# A minibinder against a Moraxella DUF4298 protein

The binder covers a largely helical surface of the target, a DUF4298 domain-containing protein from Moraxella. Aromatic side chains line this surface, with several acidic ones beside them. All structures and binding effects described here are calculated, and none is measured.

Target sequence: MQQKISHYQALYREWLALQADNDKLMANLHRQNAITDELSAFYFNHHGQSDWQRYYEALENGADVDLTTDGEYSVMSQDTLWDMFCDERAFYERLSKFAQNRLHDLNNK

Starting binder: GVLARVRELLAAGRPRDAKRALRRWRLARAGESEEQIEAKMAQGPDPDLSELKRLSPEDRAIVWEAYEIAGEWFLSQ

At the start, binder helix 2 meets target D79, W82, D83, C86 and D87. The loop before helix 4 lies against target Y56, Y73 and S77, while helix 5 runs from target E60 past W52 and F44 to R89. Each round changes the incumbent, the best binder so far, and is compared with it.

## The surface around target W82

Q: In round 1, what follows from K19Q+W25F?

A: Predicted affinity is higher, and both changes enter the incumbent. In binder helix 2, Q19 still packs against target D79 and W82, but hydrogen-bonds to D83 where lysine formed a salt bridge. Position 25 has no steady contact either way. A neutral polar group seems adequate at 19, though the contacts do not explain the gain.

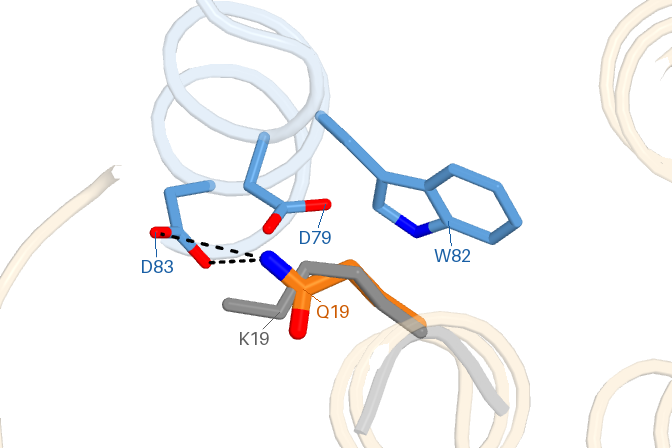
K19Q beside target D79, W82 and D83, with the old side chain gray, the new one orange and target residues blue. Here and below, any dashes link polar atoms that lie close in one sampled model; a bond that most other predictions lack is treated as absent in the text.

Q: How does E35A+E51V+Y67R fare in round 2?

A: It is expected to enhance affinity, and all three changes are kept. In helix 5, the binder's tyrosine touched target Y43, Q78 and W82 and hydrogen-bonded to Q78. Arginine instead lies against target Y43 and W52, plausibly because its flat, charged tip suits aromatic rings. Binder Q77 gains a hydrogen bond to target R89. A35 makes no steady contact and V51 only grazes target Y56, but removing two glutamates may also help near an acidic surface.

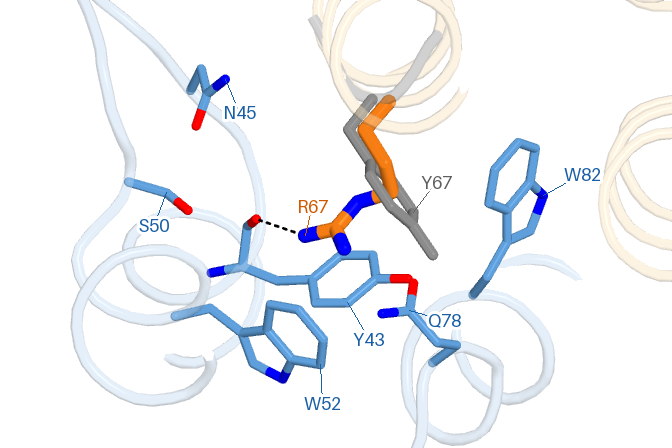
Y67R with target Y43, W52, Q78 and W82.

Q: What does A18L+R67S+E68Q do in round 3?

A: It scores far below the incumbent. Binder L18 packs on target W82, which alanine only brushed, and Q68 trades contact with target N45 for a hydrogen bond to the H46 backbone. S67, however, loses target Y43 and W52. Serine's short reach is a likely cause.

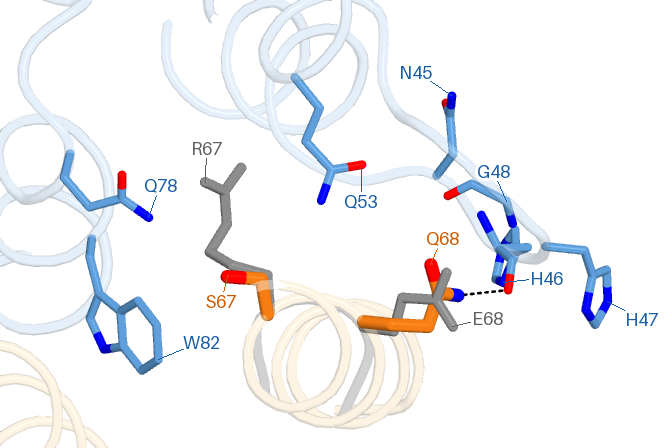
R67S and E68Q with target N45, H46, Q78 and W82.

Q: Round 4 brings P15W+L52K+A70M. What happens?

A: The set is predicted to destabilize the complex greatly. Binder W15 keeps proline's contacts and adds packing on target W82 and R89, while M70 touches W82 as alanine did. In helix 4, K52 gives up leucine's contact with target Y56. Binder L22 also loses target W82, so crowding around that ring may compound the loss at Y56.

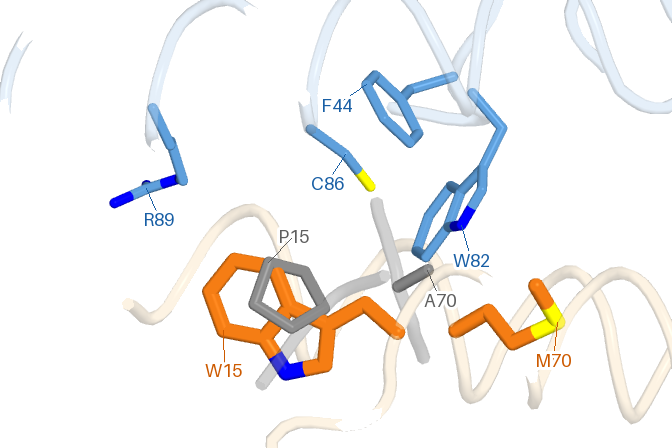
P15W and A70M with target F44, W82, C86 and R89.

## The rim and the aromatic face

Q: Where does G44L+W73Q rank in round 5?

A: Far below the incumbent. Binder loop position 44 only skims target Y73 with either residue. In helix 5, W73 lay against target R89, whereas Q73 has no steady partner. Losing a ring against arginine could be costly, as could losing glycine's backbone freedom.

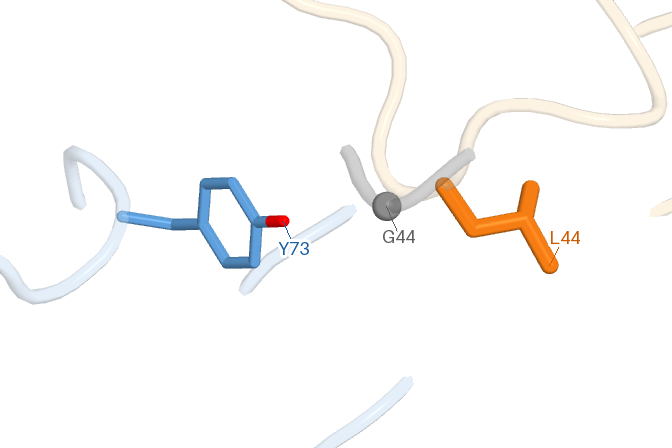
G44L beside target Y73.

Q: What is the effect of Q19F+W64Y in round 6?

A: Predicted affinity is lower. Binder F19 packs on target D79, W82 and D83 but cannot hydrogen-bond to D83. In helix 5, W64 spanned target W52, Q53 and Y56. The smaller tyrosine retains only Q53 and adds a hydrogen bond to E57, perhaps a poor exchange for two aromatic neighbours.

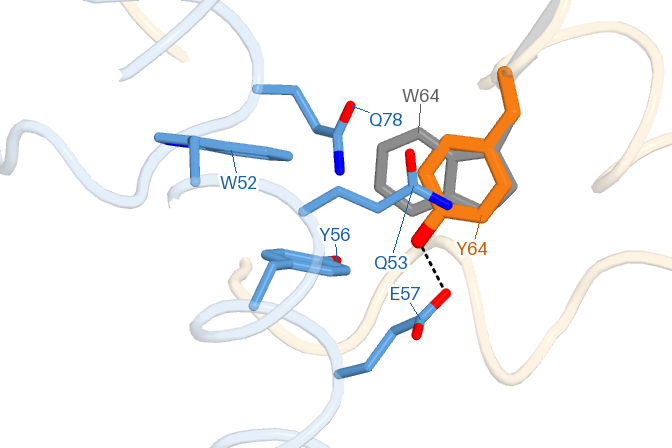
W64Y with target W52, Q53, Y56 and E57.

Q: How does round 7, Q19R+R67M+F74Y, compare?

A: The changes are expected to reduce affinity sharply. Binder R19 forms salt bridges with target D79 and D83. M67 keeps target Y43 but swaps W52 for W82. In helix 5, Y74 keeps target F44 and F85 but swaps W82 for S40. The added salt bridges apparently cannot offset the altered aromatic packing.

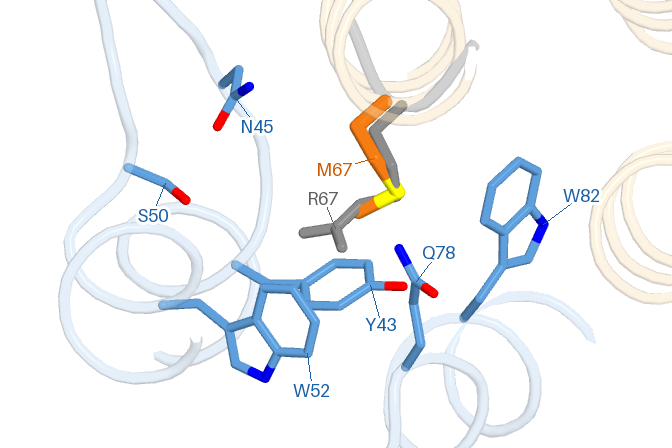
R67M with target Y43, W52 and W82.

Q: And E68S+F74M in round 8?

A: It scores level with the incumbent, which stays. Binder S68 only brushes target N45, where glutamate packed. M74 touches target S40, F44 and F85, much as tyrosine did. Losing W82 from this position is therefore tolerable, and a flexible nonpolar chain seems able to replace the ring.

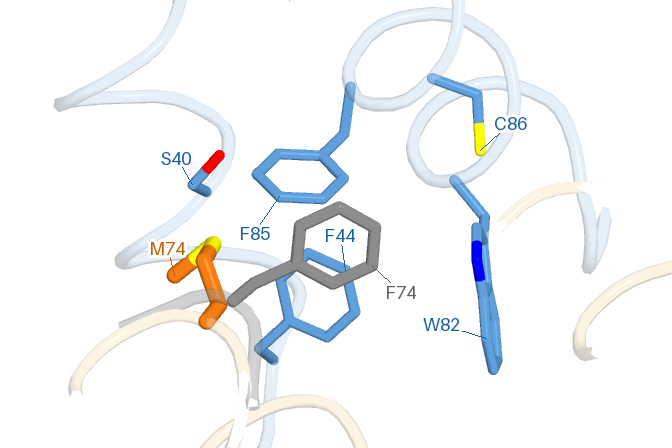
F74M with target S40, F44, W82 and F85.

## The acidic stretch and its neighbours

Q: What comes of P45L+A70F+Q77V in round 9?

A: Predicted affinity is much lower. In the binder loop, L45 keeps target Y73, D79 and T80 and adds D83, but lacks proline's rigidity. F70 reaches target F44, W82 and F85, while binder F74 loses W82, suggesting that the two rings compete for space. V77 cannot hydrogen-bond to target R89.

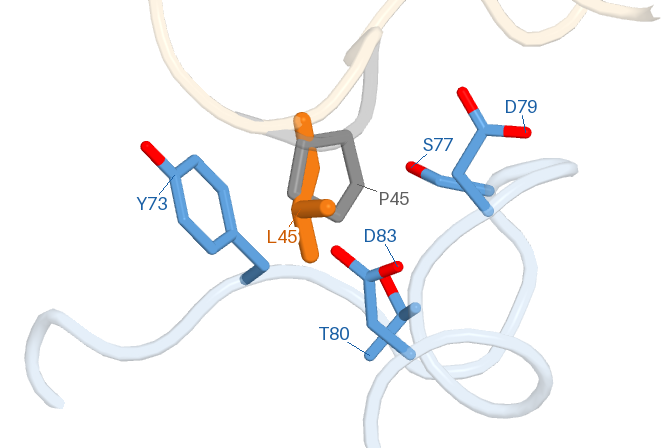
P45L with target Y73, D79, T80 and D83.

Q: Round 10 applies R26T+L49Q+R67Y. What is the result?

A: It scores well below the incumbent, a large drop. In helix 2, T26 loses the salt bridge to target D79. Binder loop residue 49 leaves target Y56 and L59 for L67 and M76, giving up its backbone hydrogen bond to Y56. Binder Y67 keeps target Y43 and W52 and regains Q78, so the fault may lie mainly with the other two changes.

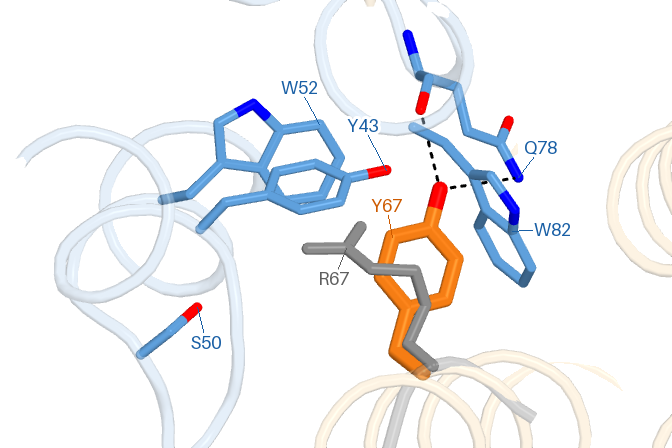
R67Y with target Y43, W52, Q78 and W82.

Q: How does L22R+R26F+E68P do in round 11?

A: Predicted affinity is about unchanged, and the set is not kept. Binder F26 still packs on target Q78 but loses the D79 salt bridge. One helical turn away, R22 supplies that bridge, hydrogen-bonds to target Q78 and retains leucine's contact with W82. The charge can apparently come from either position. P68 makes only slight contact with target N45.

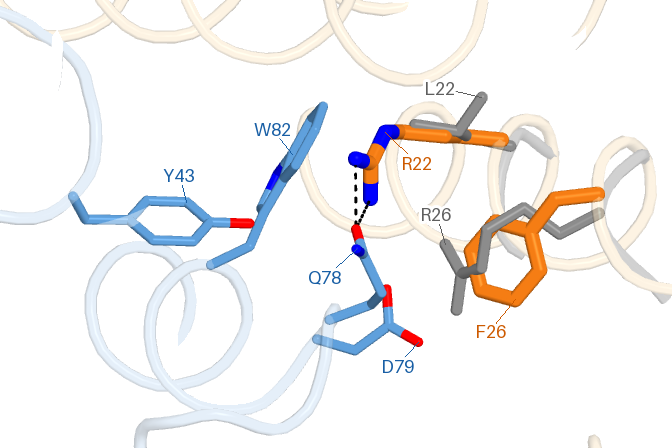
L22R and R26F with target Q78, D79 and W82.

Q: What about R16Q+A70I+F74I in round 12?

A: It scores far below the incumbent, and no reliable bound arrangement emerges, so the new contacts are unknown. Binder R16 had formed salt bridges with target D83 and D87, which glutamine cannot do. A70 and F74 had packed against target W82, where branched isoleucines may fit poorly.

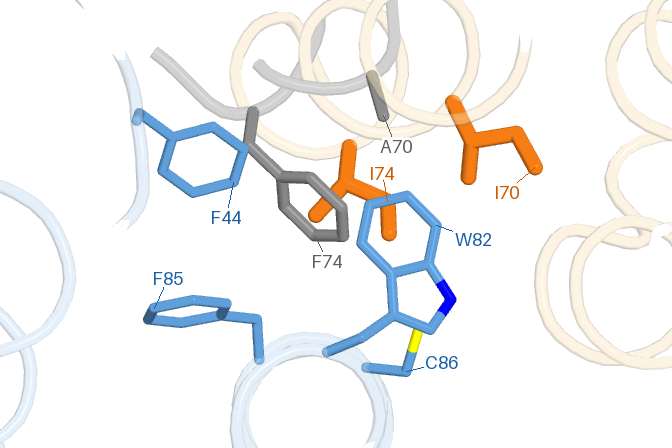
F74I and A70I with target F44, W82, F85 and C86.

Q: In round 13, what does Q19N+Q77M yield?

A: It scores about the same, and the incumbent stands. Binder N19 hydrogen-bonds to target D79 and D83 and still packs on W82, so the shorter amide appears to serve. Near the binder's end, M77 loses the hydrogen bond to target R89, which suggests that this bond is dispensable.

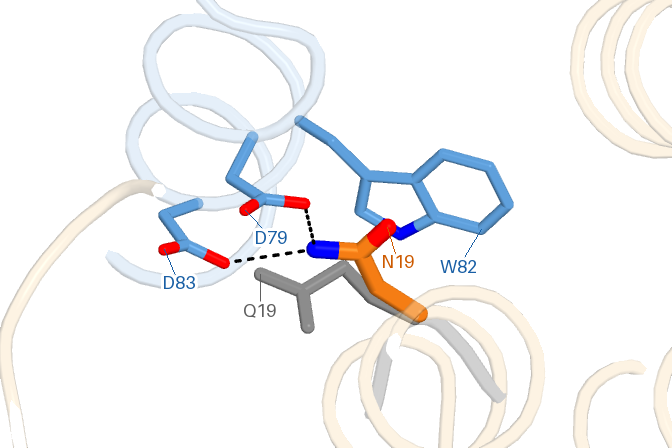
Q19N with target D79, W82 and D83.

## From target Y56 to R89

Q: Where does L52V+R67I land in round 14?

A: The pair is predicted to destabilize the complex strongly. Binder V52 keeps target Y56 and adds E60, and I67 keeps target Y43 and W52 and adds F44. Yet binder K53 loses its hydrogen bond to the target E60 backbone, and binder R60 its salt bridge to target E57. The branched side chains may shift the helices, and isoleucine also lacks arginine's charge.

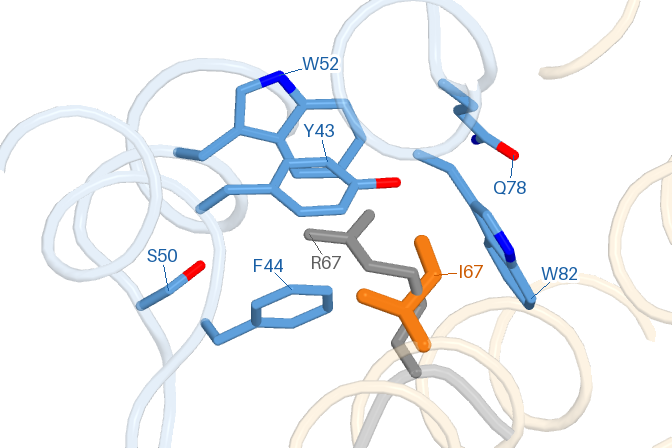
R67I with target Y43, F44 and W52.

Q: What does A18P+P45R+F74Y bring in round 15?

A: It is expected to reduce affinity greatly. Binder P18 loses a faint contact with target W82 and may distort helix 2. R45 keeps target Y73 but loses D79 and T80. Y74 retains all of phenylalanine's partners and adds target R89, so the contacts point more toward the loop than toward this ring.

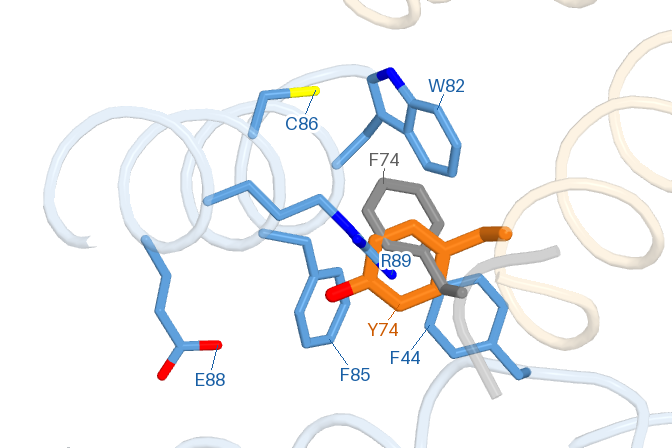
F74Y with target F44, W82, F85 and R89.

Q: How does D46T+Q77E compare in round 16?

A: Predicted affinity is essentially the same, and neither change is adopted. Binder T46 keeps the hydrogen bond to target S77, which comes from the backbone and so need not depend on aspartate. E77 makes no steady contact, despite carrying the opposite charge to target R89.

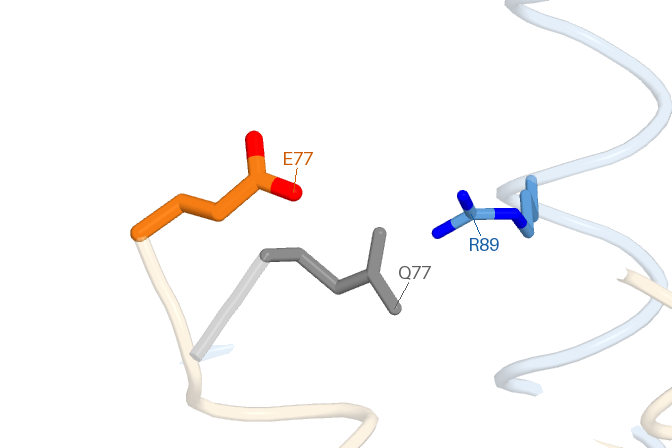
Q77E beside target R89.

## The whole interface

The best design comes from round 2 and carries K19Q+W25F+E35A+E51V+Y67R. It scores far above the start, and its interface is predicted with confidence.

Final binder: GVLARVRELLAAGRPRDAQRALRRFRLARAGESEAQIEAKMAQGPDPDLSVLKRLSPEDRAIVWEAREIAGEWFLSQ

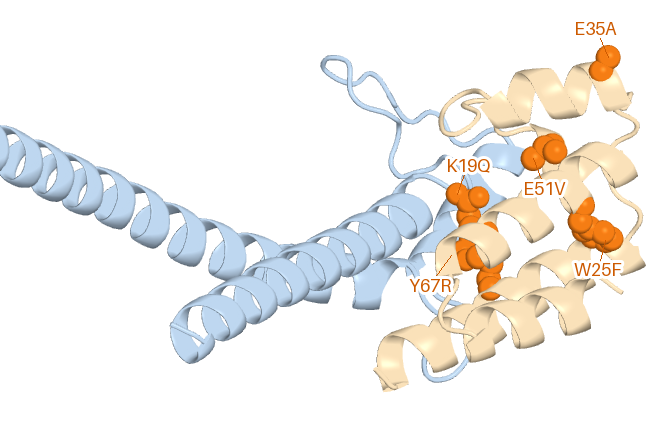
The final complex, target pale blue and binder pale orange, with side chains that differ from the start as orange spheres.

Every round combines changes, so preferences at single positions are inferences. Against the target's aromatic surface, the predictions favor binder W64 on W52 and Y56, leucines at 49 and 52 on Y56, and arginine at 67 on Y43 and W52. They also favor a small alanine at 70 beside target W82, phenylalanine or methionine at 74 against F44 and F85, and tryptophan at 73 against R89.

For the target's acidic residues, they favor binder arginines at 16, 23, 60 and either 22 or 26, with a neutral amide at 19. Proline suits binder positions 15 and 45, while 46, 68 and 77 tolerate some variety.

The predictions argue against enlarging binder position 70, replacing R67 or P45, and giving up packing on target Y56 or W52. Extra contacts alone are no sign of higher predicted affinity.